# Editing a minibinder against the BON domain-containing protein from Ahrensia

Target sequence: MVYKEPEFFGEPAGAAKGYEAKLEAQIAEALAVDGRVDAVDVEVTVTSGGHVILSGYLSQATEVQRCLDIASAVNGVENVQSHISIRVSNIVPE

Starting binder: HMSMQQMQRMQRMMMIQRTQRKIKKLIKILKLHLRNMQRFMQEAQEEIAEGKASPEMRREYMELQRELIEIYFTLMKLLRMAQRELRMLLQ

A model of the two together, with the target as the first chain:
Amino acid sequence: MVYKEPEFFGEPAGAAKGYEAKLEAQIAEALAVDGRVDAVDVEVTVTSGGHVILSGYLSQATEVQRCLDIASAVNGVENVQSHISIRVSNIVPE
Amino acid sequence: HMSMQQMQRMQRMMMIQRTQRKIKKLIKILKLHLRNMQRFMQEAQEEIAEGKASPEMRREYMELQRELIEIYFTLMKLLRMAQRELRMLLQ
């Protein structure tokens, strides 16, 4: 049998996204277990190559770097970007 | 002026609300994880059935399935712990 290039339909693109799903769940778990942050309103998006975007809301700007550090420590994460907003009712911490 | 008892009740209510939000978040994470895991397993099985998965890919898919199931049970443990914490707070 001759190896052929994957076709877009029915090819491993869907099954290959299982690796992104694993990484997303591992980051969400790590954020949930760390007692130093309240990450309930933080959303995790993982794209191919271990590129992670954290979005949503935090009440304190100091928590942003902690969430980035937590996500960066997960095996398979290549880089992490913050698109997190500070909630309007909480004035930007100094 | 709030009394000591009023402050303690307010703190307890804040802890209850925080724990309820954590539970809701864990349920949301679990629902998404289950959906993603089911989609992965279905698509991997279809690729295998169609002869599009090499032996190496099949081994990788089996290992990934095992890892996704392990994460599911870890998330369930976290949810049960948060639910227990809420019950303790409501006593």
């Amino acid at each position: 049998m001759v190896y052929k290039e994957p076709e877009f339909f029915g090819e491993p693109a869907g099954a290959a996204k299982g690796y992104e799903a694993k990484l997303e769940a591992q980051i969400a778990e790590a954020l949930a277990v760390d007692g130093r942050v309240d990450a309930v309103d933080v959303e995790v998006t993982v794209t191919s190559g271990g590129h992670v975007i954290l979005s949503g809301y935090l009440s304190q700007a100091t928590e942003v770097q902690r969430c980035l550090d937590i996500a960066s420590a997960v095996n398979g994460v290549e880089n992490v970007q913050s698109h997190i907003s500070i909630r309007v009712s909480n004035i930007v911490p100094e | 002026h709030m009394s000591m008892q009023q402050m303690q009740r307010m703190q307890r209510m804040m802890m209850i609300q925080r724990t309820q939000r954590k539970i809701k978040k864990l349920i949301k994470i679990l629902k998404l994880h289950l959906r993603n895991m089911q989609r992965f397993m279905q698509e991997a099985q279809e690729e295998i059935a169609e002869g599009k998965a090499s032996p190496e890919m099949r081994r990788e898919y089996m290992e990934l399935q095992r890892e996704l199931i392990e994460i599911y049970f870890t998330l369930m443990k976290l949810l049960r712990m948060a639910q227990r914490e809420l019950r303790m707070l409501l006593q």

Every structure and binding outcome described here was predicted by computer rather than measured.

## Round 1: I to K at position 29

The starting binder served as the first template. Its I29, on helix 1, rested against target A28. Introducing lysine sharply lowered predicted affinity, and the edit was dropped.

No reliable bound arrangement emerged. A long, charged side chain probably suited the small, nonpolar alanine poorly.

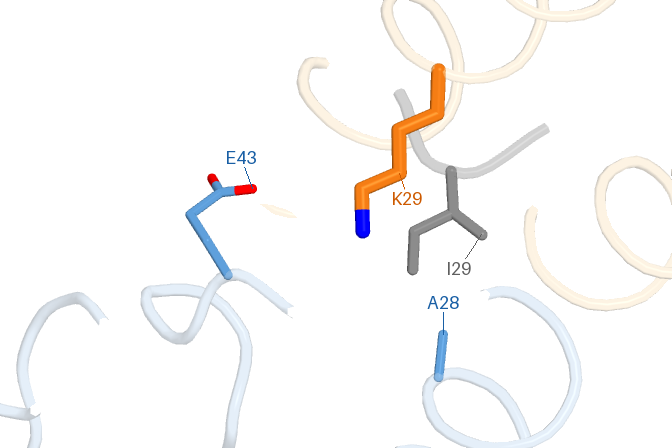
I to K at position 29, with the old side chain gray, the new one orange, and target A28 and E43 blue. These views use one predicted model apiece and draw its polar contacts as dashes; the text follows the consensus of the predictions, so the two can differ.

## Round 2: F to Y at position 40, E to N at position 50

On helix 1, binder F40 lay against target G18, while E50 had no stable partner. The pair was flagged as probably binding more loosely than the template and was discarded.

Y40 touched target G14 and G18, and N50 stayed free. The added hydroxyl may have been awkward against these glycines, although neither edit was tested alone.

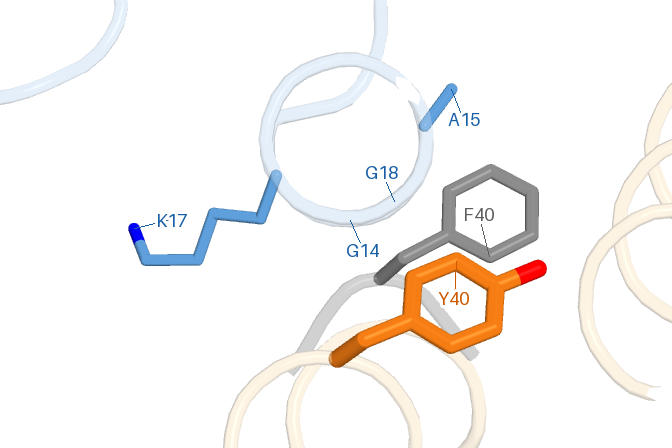
F to Y at position 40, near target G14 and G18.

## Round 3: M to E at position 57, E to Y at position 60, Y to H at position 61

On helix 2, binder M57 touched target P12, E60 hydrogen-bonded to target Y19, and Y61 met target A15. In this model, the edits left the binder worse at binding, so the template stood.

E57 reached target F8, Y60 settled against target A15, and H61 only grazed that alanine. Losing the hydrogen bond and loosening the packing may both have contributed.

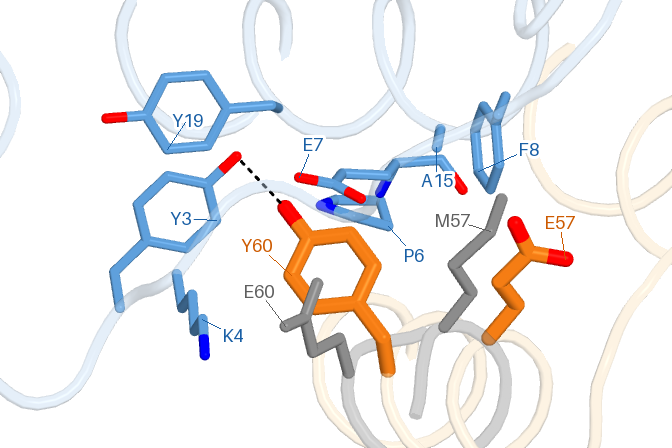
E to Y at position 60 and M to E at position 57, near target F8, A15 and Y19.

## Round 4: E to Q at position 47, I to M at position 71, L to V at position 75

Binder E47, on helix 1, brushed target P12 and A13. On helix 2, I71 contacted target K22 and Q26, and L75 met target E29. By the prediction, the edits severely compromised binding, and none was kept.

The binder could not be placed with confidence, leaving no contacts to explain the loss. Valine, shorter than leucine and less suited to helices, was one possible cause.

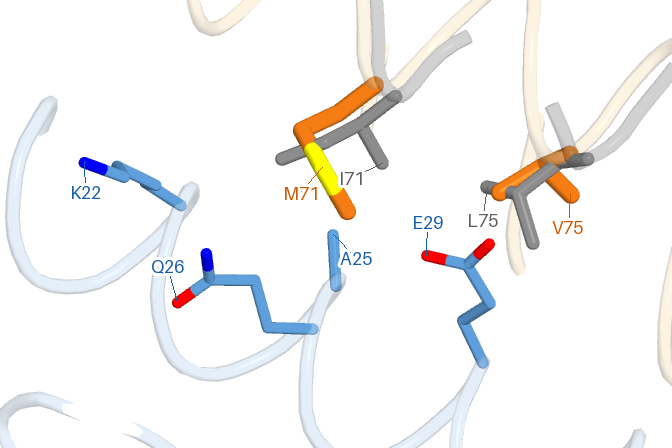
I to M at position 71 and L to V at position 75, near target K22, Q26 and E29.

## Round 5: R to F at position 21, E to D at position 60

Binder R21, on helix 1, formed salt bridges with target D38 and D41, touched V40 and lay near the like-charged R87. Binder E60 hydrogen-bonded to target Y19. What the edits produced was weaker predicted binding, so both were abandoned.

F21 only skimmed target V40, and D60 scarcely reached target Y19. Binder E47 gained a backbone hydrogen bond, but K25 lost one and M57 left target P12. Removing a positive charge from an acidic patch was plausibly part of the cost.

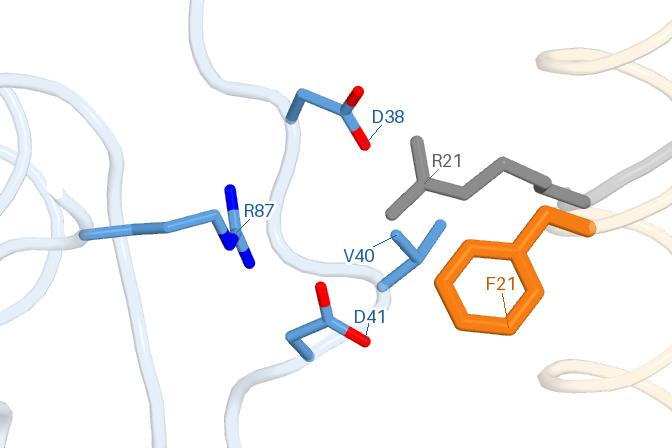
R to F at position 21, near target D38, V40, D41 and R87.

## Round 6: E to D at position 43, L to Y at position 75

Binder E43, on helix 1, sat against target G14, and binder L75 against target E29. Next to the template, this variant was predicted to bind far worse and was rejected.

D43 formed a salt bridge with target K17. Y75 contacted target A25 and E29 and hydrogen-bonded to the A25 backbone, while binder H33 lost that alanine. The bulky tyrosine may have crowded the helices, outweighing the new bonds.

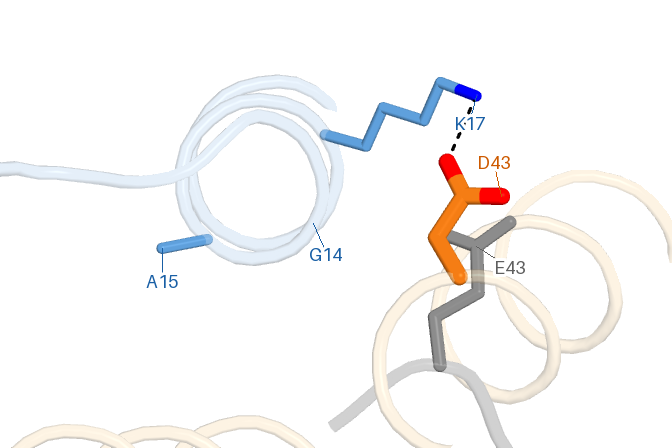
E to D at position 43, near target G14 and K17.

## Round 7: L to R at position 32

Binder L32, on helix 1, made only glancing contact with target E24. Introducing arginine raised predicted affinity, and this variant became the template.

R32 lay along target E24, formed a salt bridge with it and hydrogen-bonded to the backbone of target V44. Arginine's reach and charge apparently engaged polar groups that leucine could not use.

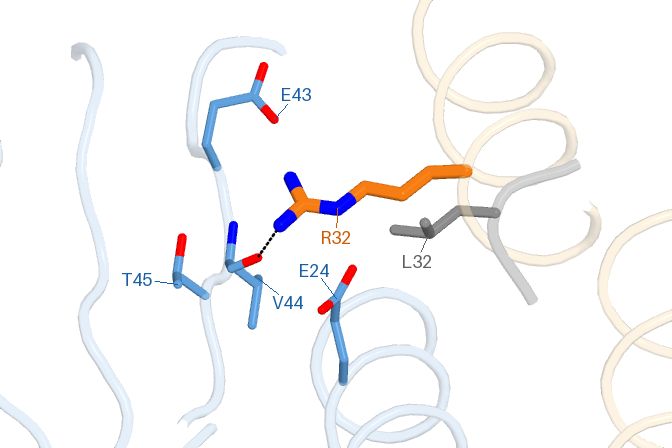
L to R at position 32, near target E24, E43 and V44.

## Round 8: T to P at position 74, L to K at position 78

On helix 2, binder T74 grazed target E29, and L78 rested on target V33. The pair was flagged as probably binding much more loosely than the template and was dropped.

The binder docked differently, with P74 lacking a lasting contact and K78 hydrogen-bonding to the backbone of target A32, V33 and D34. Proline cannot donate a helical hydrogen bond and may have distorted helix 2, though lysine could also have driven the shift.

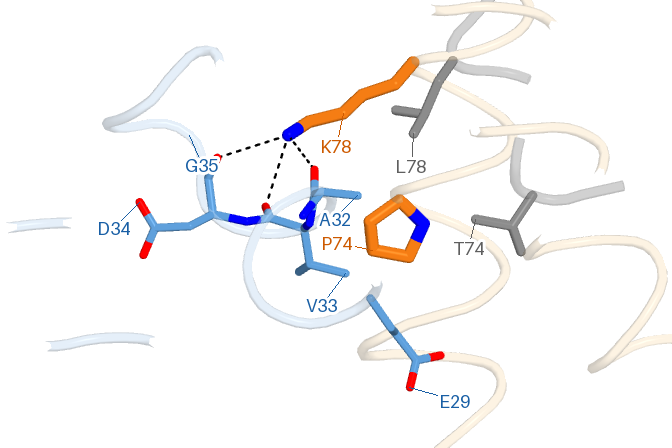
L to K at position 78 and T to P at position 74, near target E29, V33 and D34.

## Round 9: M to I at position 10, I to M at position 29, M to F at position 57

Binder M10, on helix 1, had no regular partner, I29 touched target A28, and M57 touched target P12. In this model, the edits appeared to leave a poorer binder, so the template stayed.

I10 remained free, and M29 and F57 kept the same partners. However, binder H33, F40 and Y61 lost contact with target A25, K17 and G14, respectively, suggesting that the reshaped side chains disturbed the wider fit.

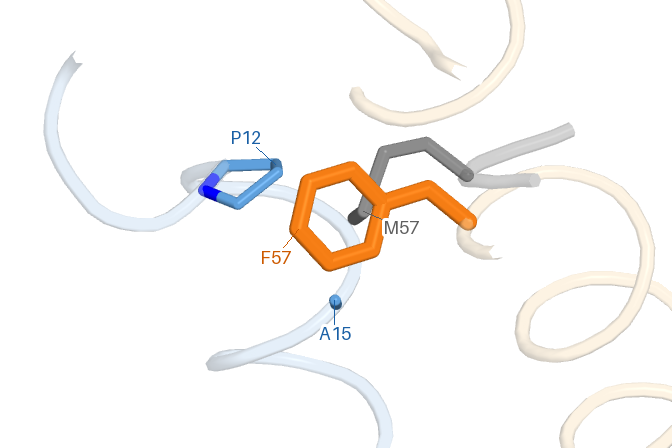
M to F at position 57, near target P12 and A15.

## Round 10: I to W at position 71

In this template, binder I71 lay against target K22 and A25. By the prediction, tryptophan was roughly neutral, and it was not adopted.

W71 covered target A25, Q26 and E29 but left K22, and binder H33 lost target A25. The larger ring seemed to exchange contacts without improving the fit.

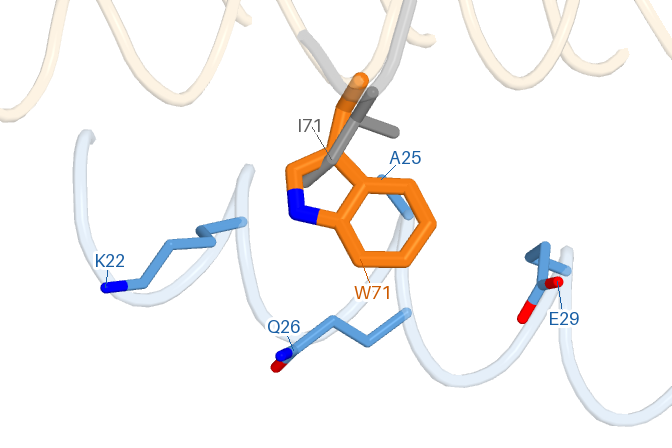
I to W at position 71, near target K22, A25, Q26 and E29.

## Round 11: F to Y at position 40, E to N at position 43

Binder F40 now contacted target G14, K17 and G18, while binder E43 met target A13, G14 and K17. What the pair produced was weaker modelled binding, and neither edit was retained.

Y40 kept the glycines but lost target K17, and N43 merely brushed target E11 and G14. Reduced packing around that lysine was a possible cause. Tyrosine had again accompanied a loss, still without being isolated.

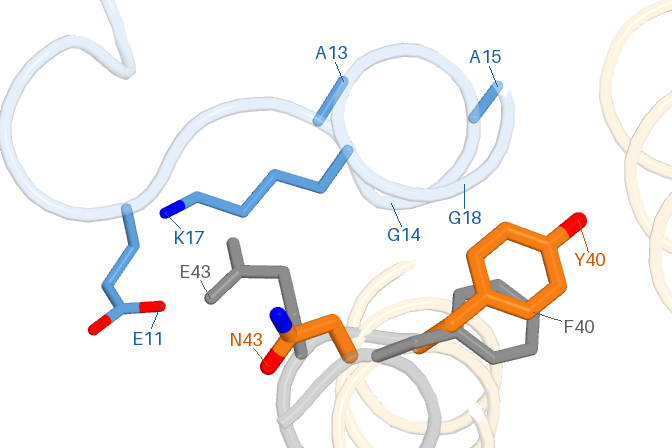
F to Y at position 40 and E to N at position 43, near target G14, K17 and G18.

## Round 12: K to I at position 25

Binder K25, on helix 1, touched target V40, hydrogen-bonded to the V42 backbone and formed a salt bridge with target E43. Next to the template, the variant was predicted to bind about equally well, so lysine stayed.

I25 nestled against target A32, A39 and V40. Binder K28 gained a hydrogen bond to the target V40 backbone, and L78 reached target E29. These gains probably offset the lost polar bonds.

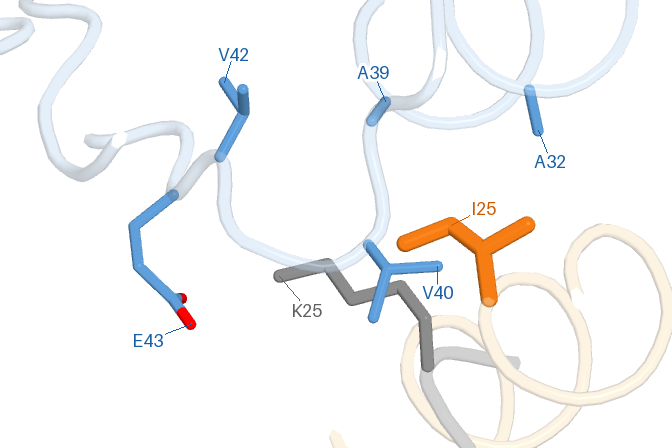
K to I at position 25, near target A32, A39, V40 and E43.

## Round 13: I to T at position 29, E to A at position 43

Binder I29 contacted target A28, and binder E43 lay across target A13, G14 and K17. Introducing both edits raised predicted affinity, and they entered the template.

T29 only grazed target A28, A43 kept just target K17, and binder R21 slipped off target V40. These sparser contacts did not explain the gain. Smaller side chains may have eased the fit, or alanine may have steadied the helix.

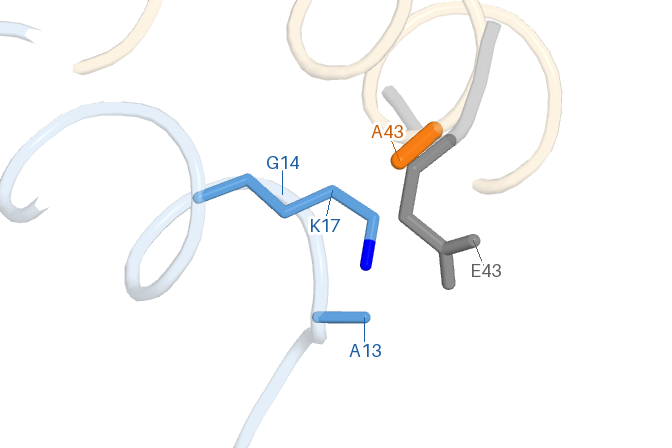
E to A at position 43, near target A13, G14 and K17.

## Round 14: M to E at position 57, T to S at position 74, L to H at position 78

Binder M57, T74 and L78 rested against target P12, E29 and V33, respectively. The variant was flagged as probably binding more tightly than the template, and replaced it.

S74 and H78 both hydrogen-bonded to target E29, and H78 also lay against E29 and V33. Binder E57 hardly reached target P12, and I71 left target A25, while R21 and K24 gained packing around target V40. Giving the target's glutamate hydrogen-bond donors plausibly helped, although no edit could be credited alone.

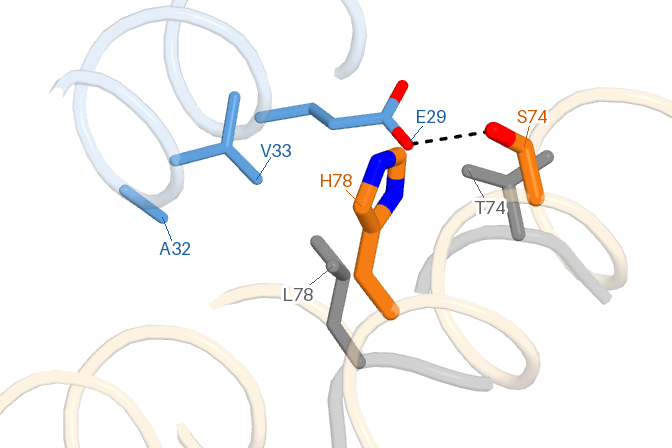
L to H at position 78 and T to S at position 74, near target E29 and V33.

## Round 15: A to M at position 43

Binder A43 touched target K17. In this model, methionine appeared to leave binding no better or worse, so alanine remained.

M43 spread over target A13, G14 and K17, while binder R32 lost a salt bridge it had by then formed with target E43. The two effects may have cancelled.

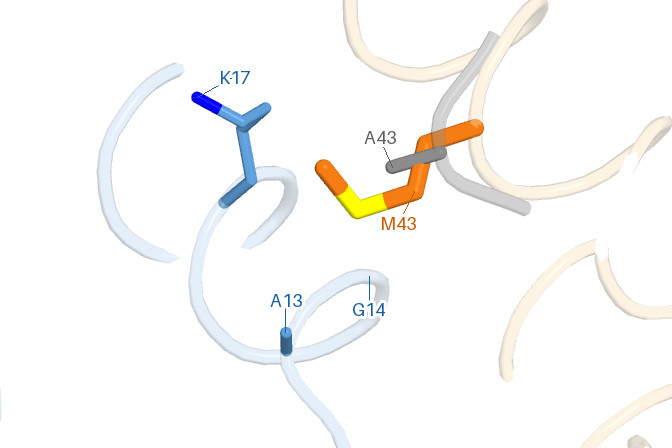
A to M at position 43, near target A13, G14 and K17.

## Round 16: P to L at position 55

Binder P55, on helix 2, had no persistent target contact. By the prediction, leucine appeared neutral, and the template was unchanged.

L55 found no steady partner either, probably because the position lay outside the interface.

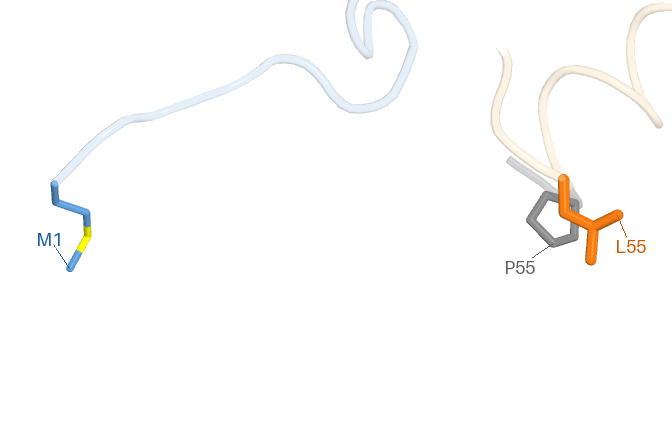
P to L at position 55, shown with target M1.

## Round 17: L to I at position 64, E to R at position 67

On helix 2, binder L64 touched target A15 and G18, and E67 formed a salt bridge with target K22. What these edits produced was weaker predicted binding, and both were discarded.

I64 kept those contacts and added target Y19. R67 still touched target K22 but without the salt bridge, and binder R32 lost its bridge to target E43. Placing a positive charge beside lysine was a likely, though unisolated, cause.

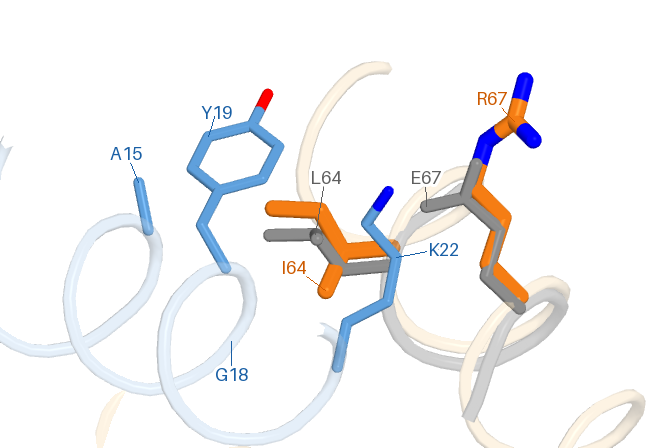
L to I at position 64 and E to R at position 67, near target A15, G18, Y19 and K22.

## The final design and what the target wanted

The best design came from round 14 and was predicted to bind far better than the start. It carried I to T at position 29, L to R at 32, E to A at 43, M to E at 57, T to S at 74 and L to H at 78.

Final binder: HMSMQQMQRMQRMMMIQRTQRKIKKLIKTLKRHLRNMQRFMQAAQEEIAEGKASPEERREYMELQRELIEIYFSLMKHLRMAQRELRMLLQ

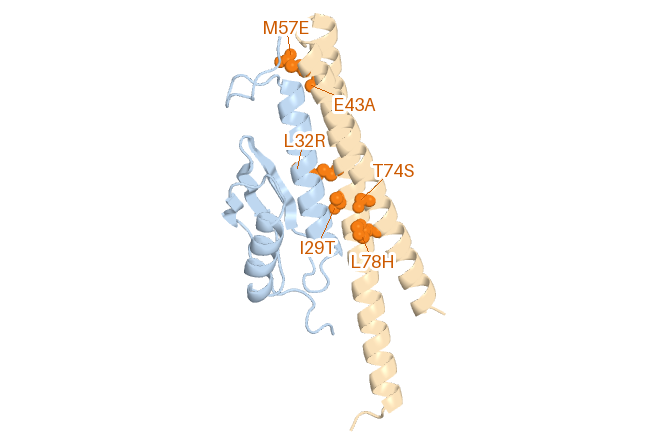
The final complex, with the target pale blue, the binder pale orange and the changed side chains as orange spheres.

The predictions favored complementary charges: binder R21 by target D38 and D41, R32 by target E24 and E43, and E67 by target K22. They also favored a design with hydrogen-bond donors at binder positions 74 and 78, facing target E29. Binder F40, Y61, L64, L68, I71 and L75 supplied largely nonpolar packing along the target's helical face, and small residues at binder positions 29 and 43 did well together. Position 25 accepted lysine or isoleucine, and position 71 tolerated tryptophan.

The predictions argued most directly against lysine at binder position 29. With less certainty, because the edits came in groups, they disfavored tyrosine at 40 or 75, valine at 75, proline at 74, replacing E60, and removing or reversing the charges at 21 and 67.